A binder at this site on the HopJ type III effector protein from Sphingobacterium faces a mixed chemical problem. The surface combines aromatic side chains, whose burial favors nonpolar partners, with exposed loop and strand backbone, whose polar groups need hydrogen bonds to replace the water they lose. The binder here is a nanobody, numbered sequentially along its chain. All structures and outcomes are predicted by a computer model, and none has been tested experimentally.

Target sequence: MKESELRTLLQAEVFQFSDVLDLVEREYTYIPTAFKNGAIENGKDENQGSARVLFLGYLHGLSKEDTLRLFGEYYVSVLNSPSGTDHQNIRQFIRYGWSAVSFEGDVLLEK

Starting nanobody: QVQLVESGGGLVQAGGSLRLSCAASGRLSRNAIMGWFRQAPGKEREFVAVVFLRTGNADYAHSVKGRFTISRDNAKNTVYLQMNSLKPEDTAVYYCAVRLPPGGLVGFQYWGQGTQVTVSS

Predicted starting complex, target first:
Amino acid sequence: MKESELRTLLQAEVFQFSDVLDLVEREYTYIPTAFKNGAIENGKDENQGSARVLFLGYLHGLSKEDTLRLFGEYYVSVLNSPSGTDHQNIRQFIRYGWSAVSFEGDVLLEK
Amino acid sequence: QVQLVESGGGLVQAGGSLRLSCAASGRLSRNAIMGWFRQAPGKEREFVAVVFLRTGNADYAHSVKGRFTISRDNAKNTVYLQMNSLKPEDTAVYYCAVRLPPGGLVGFQYWGQGTQVTVSS
């Protein structure tokens, strides 16, 4: 089941961002969608890896922490560089969490 | 259509506690997110806490983390905000709000009328 695969992934000690995108591709139809996250407004052609991760977390009611882990190595990179300016969608989600995330439509539809 | 009714506000001394309740009328999707916001006079409304109704997972503003706890009782269509170690800067009107899926999760769509919390020094 789709929730079981996501739960299994989150229980793994290490996984990569590509593992999450592969799960999404297998289990969902992806629709490029504009979204807001913290102070960042993302168009439908911008940061669509973040759109997929954040929407997946929303669909499954995941905690802020579990959703952040779905960014894989990029979340680890942000944690190791707290003063950095890269990966702004990750940094914004760390700061503001779910209260500041919105989507203009459904990014993912179940197959 | 969802209507939200807050209760539990009042006057309390600094260091004290209050518990706010928000009862929702009507049927809520299990995928709804409910939350608390607050607005002090002359300031913009600010986020306090949210909870996913499906999972019970919660998220908090930094200024209240460790002092406030949001929880839900799906059988009663109610969320609570337990506020401990209250400070004068917590004085505000507290609003309950709900975000309903699907089709463009553009923010919180339904709001209560608010309940006043006043923390005296």
């Amino acid at each position: 089941m789709k929730e079981s695969e996501l739960r299994t992934l989150l229980q793994a000690e290490v996984f990569q961002f590509s593992d999450v995108l592969d799960l999404v591709e297998r289990e969902y139809t992806y629709i490029p969608t504009a979204f807001k996250n913290g102070a960042i407004e993302n168009g439908k052609d911008e940061n669509q890896g973040s759109a997929r991760v954040l929407f997946l977390g929303y669909l499954h009611g995941l905690s802020k922490e579990d959703t952040l882990r779905l960014f894989g190595e990029y979340y680890v990179s942000v944690l190791n560089s707290p003063s950095g300016t890269d990966h702004q969608n990750i940094r914004q989600f760390i700061r503001y969490g779910w209260s500041a995330v919105s989507f203009e439509g459904d990014v993912l539809l179940e197959k | 259509q969802v209507q939200l009714v807050e209760s539990g506000g009042g006057l309390v001394q600094a260091g004290g506690s209050l518990r706010l309740s928000c009862a929702a009328s009507g049927r809520l999707s299990r995928n709804a997110i409910m939350g608390w916001f607050r607005q002090a006079p002359g300031k913009e409304r600010e986020f306090v806490a949210v909870v996913f109704l499906r999972t019970g997972n919660a998220d908090y503003a930094h200024s209240v983390k460790g002092r406030f706890t949001i929880s839900r009782d799906n059988a009663k269509n109610t969320v609570y905000l337990q506020m401990n170690s209250l400070k004068p800067e917590d004085t505000a009107v507290y609003y309950c709000a709900v975000r309903l899926p699907p089709g463009g999760l553009v923010g919180f769509q339904y709001w209560g009328q608010g309940t006043q919390v006043t923390v005296s020094s």

In the starting design, the nanobody's CDR2 lies along the target's L59 to S63 segment, where binder residues R54, T55 and N57 hydrogen-bond to the backbone. The binder's I33 and F52 meet target Y58, and F52 also reaches target W98. CDR3 runs beside the target strand from V101 to F103. Each design is compared with the baseline, the best design so far, and every change named is in the nanobody.

The first design, N57Y in CDR2, is expected to reduce affinity sharply. In the baseline, this asparagine hydrogen-bonds to the backbone of target G61 and rests against target S63. The variant cannot be placed reliably, so its contacts are unknown, but a long aromatic side chain is probably a poor substitute for a short amide so near the target's main chain.

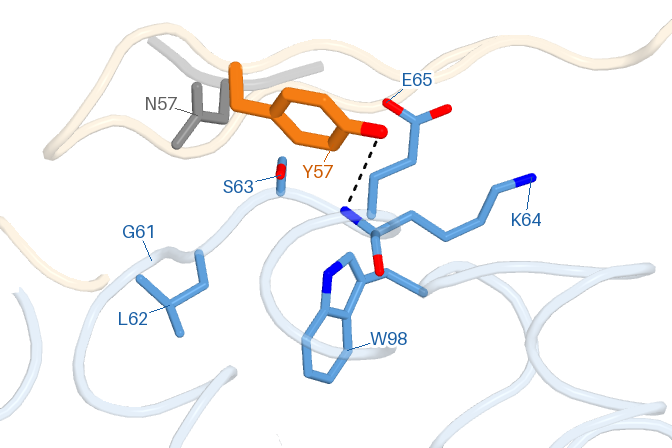
N57Y beside target G61, L62 and S63, with the old side chain in gray, the new one in orange and target residues in blue. Dashes in these pictures mark polar contacts in a single prediction; the description keeps to bonds found in a majority of the models.

G104N/V106I, in CDR3, ranks worse. The binder's glycine only grazes target F103 to D106, and its valine is barely in reach of target S102 and F103. No dependable complex emerges, and these faint contacts do not reveal which change is responsible.

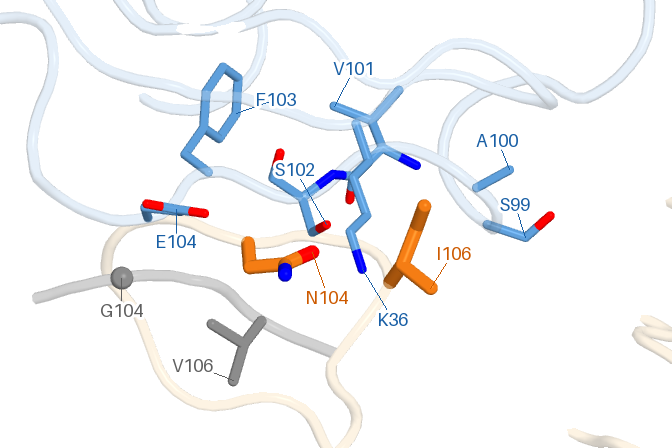
G104N/V106I laid onto the baseline pose, near target S102, F103 and E104.

F52H/R99Q/G103Y is predicted to be beneficial. In CDR2, histidine gives up the phenylalanine's contact with target Y58, stays against G61 and W98, and adds hydrogen bonds to W98 and the L62 backbone. In CDR3, glutamine keeps the arginine's hydrogen bond to the backbone of target V101, suggesting that this bond needs no charge, while the new tyrosine only brushes target D106. Elsewhere, binder F108 gains contact with target S99, and binder D59 switches its backbone partner from target W98 to K64. The credit cannot be divided, and all three changes enter the baseline.

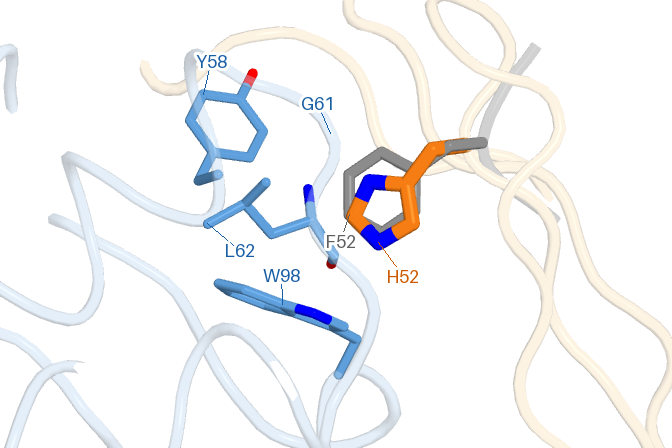
F52H among target Y58, G61, L62 and W98.

With V50W/H52L/R54N, the modelled interaction gets much weaker, and no trustworthy pose remains. These CDR2 changes remove the histidine's hydrogen bonds and the arginine that forms a salt bridge with target E3. They also put a bulky tryptophan where valine lightly touches target W98. Lost polar pairing and crowding are both plausible causes.

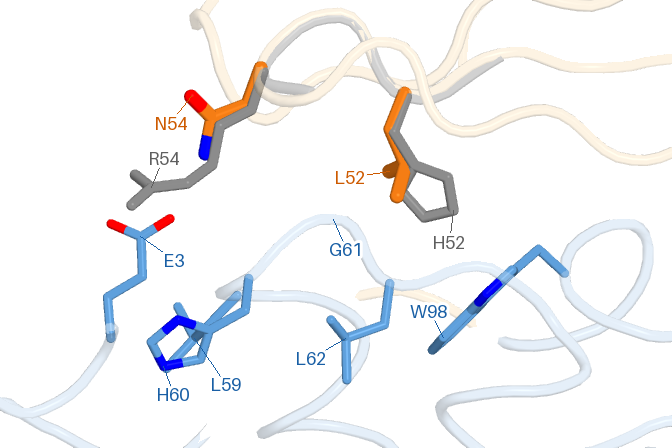
H52L and R54N laid onto the baseline pose, with target E3, H60, G61 and W98.

N57S/V106L/G107E also ranks far worse. Serine shortens the CDR2 side chain that bonds to target G61, while the CDR3 changes add bulk and a negative charge at positions only loosely adjoining target S102. The binding geometry is too uncertain to show which matters most.

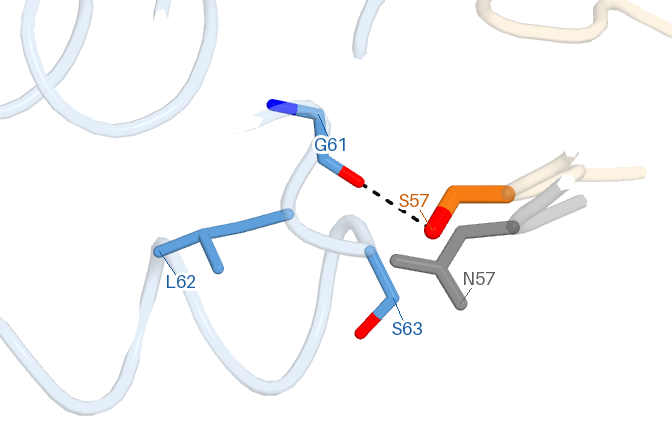
N57S next to target G61, L62 and S63.

On its own, T55H is predicted to be strongly deleterious. This CDR2 threonine both nestles against target G61 and hydrogen-bonds to its backbone. Glycine has no side chain, so a small hydroxyl-bearing residue can approach closely. Histidine can form hydrogen bonds too, but probably not at that distance and angle, and the model finds no convincing placement for the variant.

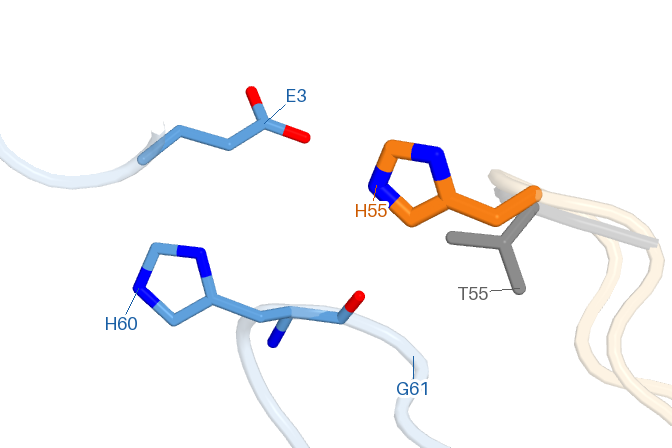
T55H laid onto the baseline pose, near target E3, H60 and G61.

I33L, in CDR1, is expected to cause a large loss of affinity. Isoleucine lies against target Y58, whereas the leucine variant has no reliable pose. The two residues are isomers of similar hydrophobicity, so the likely difference is shape: leucine branches one carbon farther from the backbone.

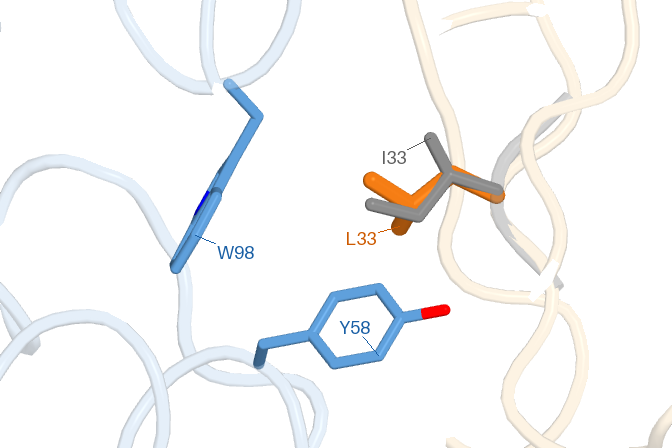
I33L with target Y58 and W98.

The modelled interaction gets stronger with H52F/L100W. Restoring phenylalanine in CDR2 sacrifices the histidine's hydrogen bonds but recovers target Y58 alongside G61 and W98. The CDR3 tryptophan makes no lasting target contact, where leucine had skimmed Y58, yet binder L105 gains contacts with target F35, K36 and F103. A nonpolar ring may suit the space between the target's aromatics, although an indirect effect of tryptophan on the loop is also possible. Both changes are kept.

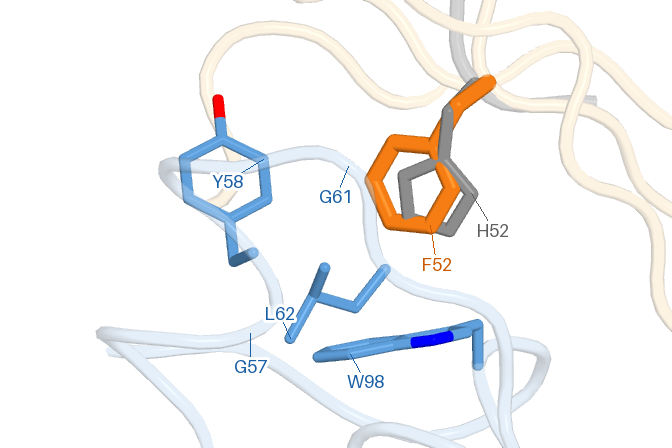
H52F with target Y58, G61, L62 and W98.

V50Y/N57L/P102N ranks far below this baseline, with no credible complex to inspect. In CDR2, it again puts a large ring beside target W98 and removes the amide that bonds to target G61. In CDR3, it replaces a rigid proline that leans on target Y58. Any of these could disturb the fit.

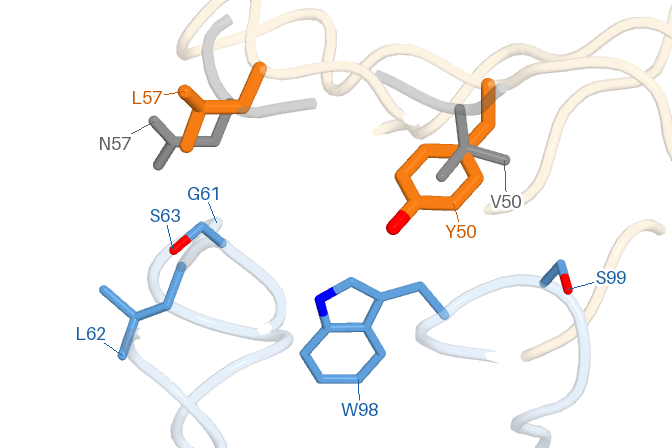
V50Y and N57L near target G61, S63, W98 and S99.

I33M is expected to enhance affinity. Where isoleucine touches only target Y58, methionine reaches both Y58 and W98. Binder N57 also gains contact with target L62, and binder G104 forms a main-chain hydrogen bond with target E104. Given the leucine result, a reasonable inference is that an unbranched, flexible chain can fit between these rings in a way that the branched ones cannot. Methionine joins the baseline.

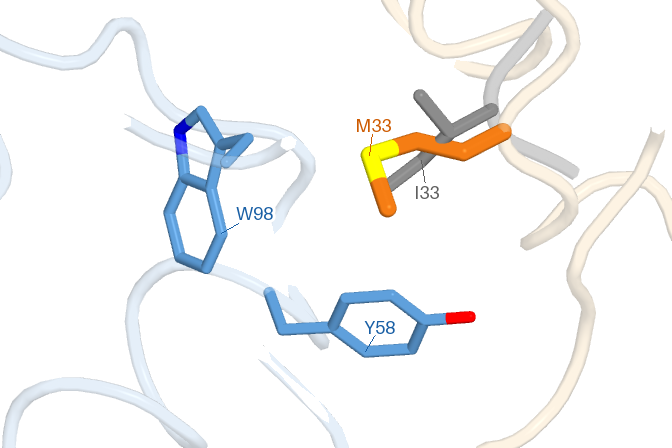
I33M beside target Y58 and W98.

N31H/L105T/G107Y is predicted to be deleterious. The CDR1 histidine hydrogen-bonds with target Y58 and L59, which asparagine only approached, and the CDR3 tyrosine lies along target A100 to S102. However, the binder's leucine had covered target F35, K36, F103 and E104, and threonine retains just a faint touch on K36. The contact between binder F108 and target S99 and the bond between binder G104 and target E104 also disappear. The new contacts apparently fail to repay these losses.

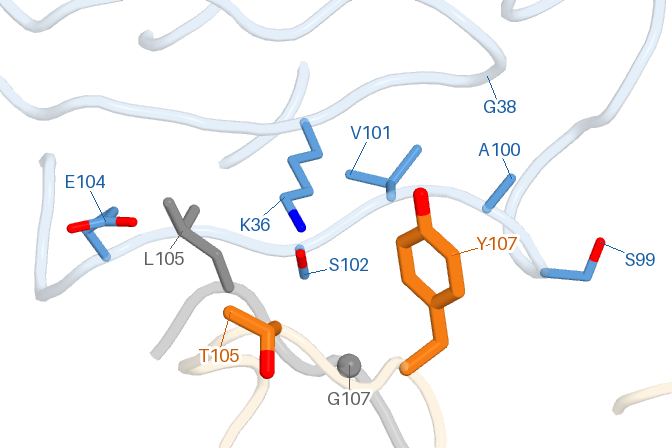
L105T and G107Y near target K36, V101, S102 and E104.

For N57S/Q99W, the expected drop in affinity is large. Serine preserves the hydrogen bond to target G61 and the contact with S63, but no longer reaches L62. In CDR3, tryptophan loses the glutamine's bond to the target V101 backbone and finds no stable partner. Binder M33 also comes away from target Y58. Since serine retains much of the asparagine's role, the tryptophan may carry a good part of the cost, though neither change is tested alone.

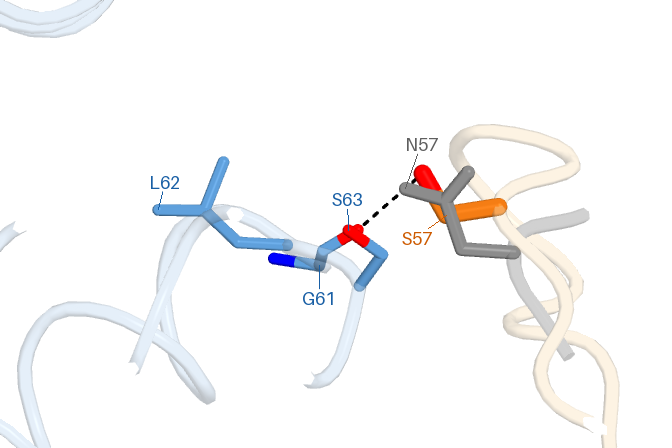
N57S against target G61, L62 and S63.

N31I/N57V/D59H makes the modelled interaction far weaker and leaves the pose unresolved. Valine cannot supply the side-chain hydrogen bond to target G61, and histidine replaces the CDR2 aspartate that bonds to the target W98 backbone. Disturbing both anchors seems a likelier cause than altering the peripheral CDR1 asparagine, but the effects cannot be separated.

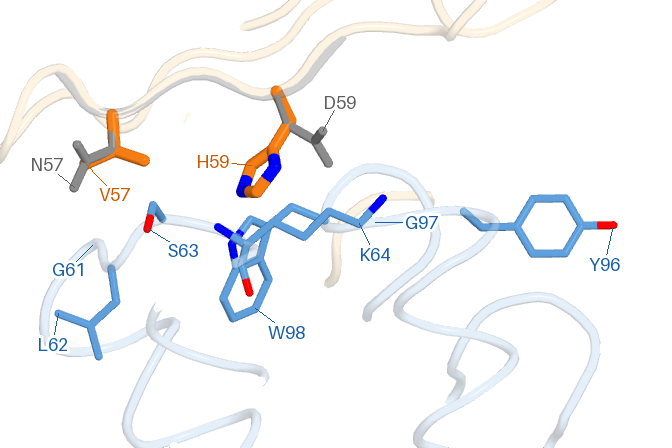
N57V and D59H laid onto the baseline pose, with target G61, S63, K64 and W98.

The single change G104L ranks worse. This CDR3 glycine makes backbone-to-backbone hydrogen bonds with target F103 and E104, while leucine loses them and scarcely touches F103. Glycine may permit a backbone conformation or a close approach that a side chain hinders, which would also fit the earlier design with asparagine here.

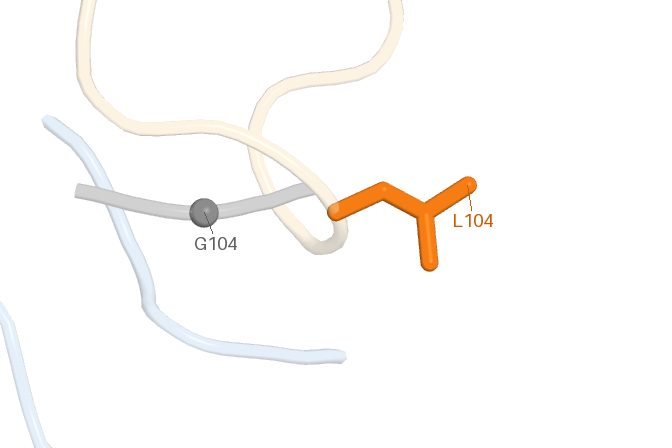
G104L with the old binder laid onto the new pose, and no target residue close enough to be drawn.

R54H/F108L is predicted to be highly deleterious. Histidine only skirts target L59 to G61, losing the arginine's hydrogen bond to the L59 backbone, and the CDR3 leucine fails to hold the phenylalanine's contact with target S99. Binder L105 also slips from target F35 and K36, and binder P102 from target Y58. Both replacements are shorter and may simply lack the necessary reach.

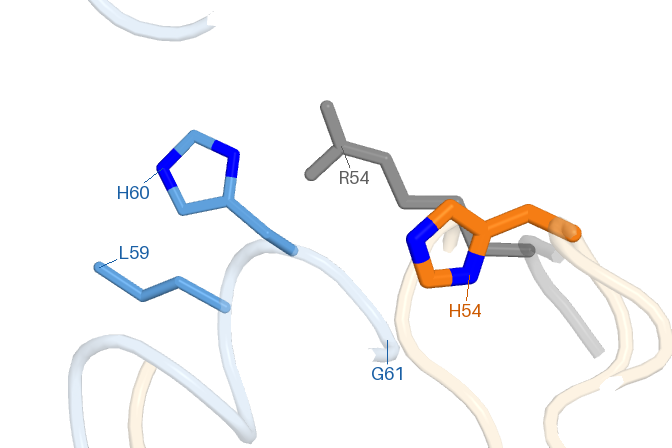
R54H beside target L59, H60 and G61.

N31M/V50I/W100Q ranks better. The CDR1 methionine settles against target L59, and the CDR2 isoleucine against target W98, turning marginal contacts into nonpolar packing. Glutamine, like the tryptophan before it, hardly touches target Y58. CDR3 also adjusts: binder Y103 gains target F55 and Y58, while binder P102 loses its packing and binder G104 its bond to target E104. Modest filling of gaps is a plausible explanation, though no change is isolated. All three are carried forward.

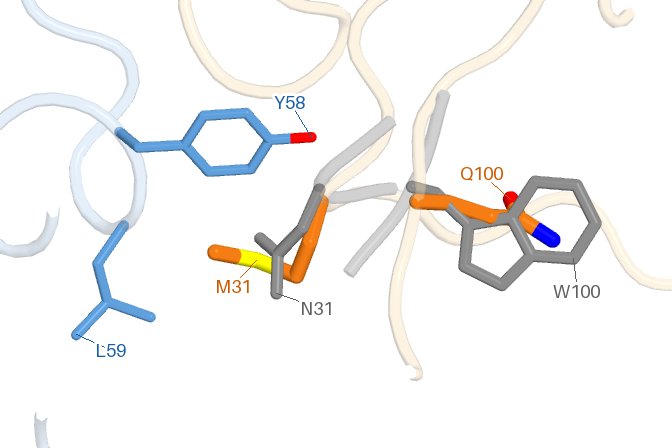
N31M and W100Q near target Y58 and L59.

R54Y/N57G/F108R is expected to reduce affinity greatly. Tyrosine trades the arginine's salt bridge with target E3 and bond to L59 for packing and a hydrogen bond at target Y58. Glycine gives up the asparagine's hold on target G61 to S63, and the new CDR3 arginine has no persistent partner in place of target S99. The nanobody shifts, and binder T55, M33 and F47 lose target G61, W98 and S99 respectively, suggesting that the replaced residues together help set its orientation.

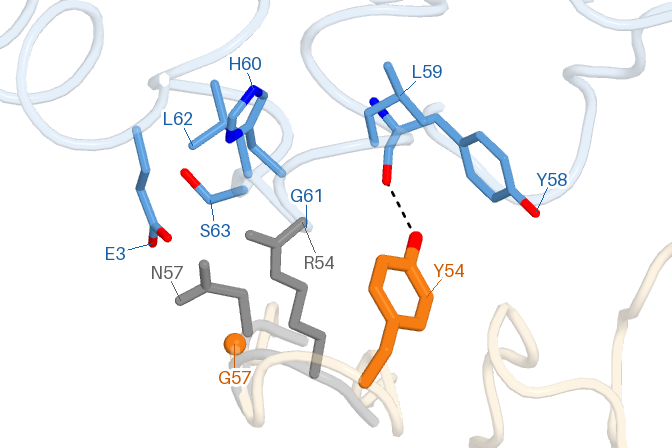
R54Y and N57G with target E3, Y58, L59, G61 and S63.

The best design overall is the baseline established by N31M/V50I/W100Q. Relative to the start it carries N31M/I33M/V50I/R99Q/L100Q/G103Y, ranks far better and has a confidently predicted interface.

Final nanobody: QVQLVESGGGLVQAGGSLRLSCAASGRLSRMAMMGWFRQAPGKEREFVAIVFLRTGNADYAHSVKGRFTISRDNAKNTVYLQMNSLKPEDTAVYYCAVQQPPYGLVGFQYWGQGTQVTVSS

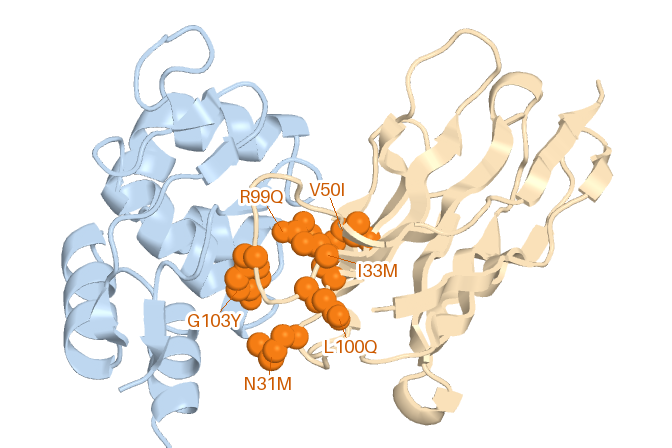
The whole final complex, with the target in pale blue, the binder in pale orange and side chains that differ from the start as orange spheres.

The predictions favor a binder that covers the target's aromatics with well-fitted nonpolar side chains. Binder M33, I50 and F52 meet target W98, binder F52, Q99 and Y103 meet target Y58, and binder M31 covers target L59. Shape matters at position 33, where methionine is preferred and leucine is disfavored. Large rings at position 50 appear only in designs that rank worse.

Along the target's exposed backbone, the predictions favor keeping the original polar residues of CDR2: a long, positive R54 for target E3 and L59, compact T55 and N57 for target G61, and D59 for target W98. On the strand side, they favor glycine at binder position 104, a hydrophobic L105 against target F35, K36 and F103, and aromatic F47 and F108 over target S99. The changes to avoid are those that put bulk at positions 55, 57 or 104, or that give up these anchors for contacts elsewhere.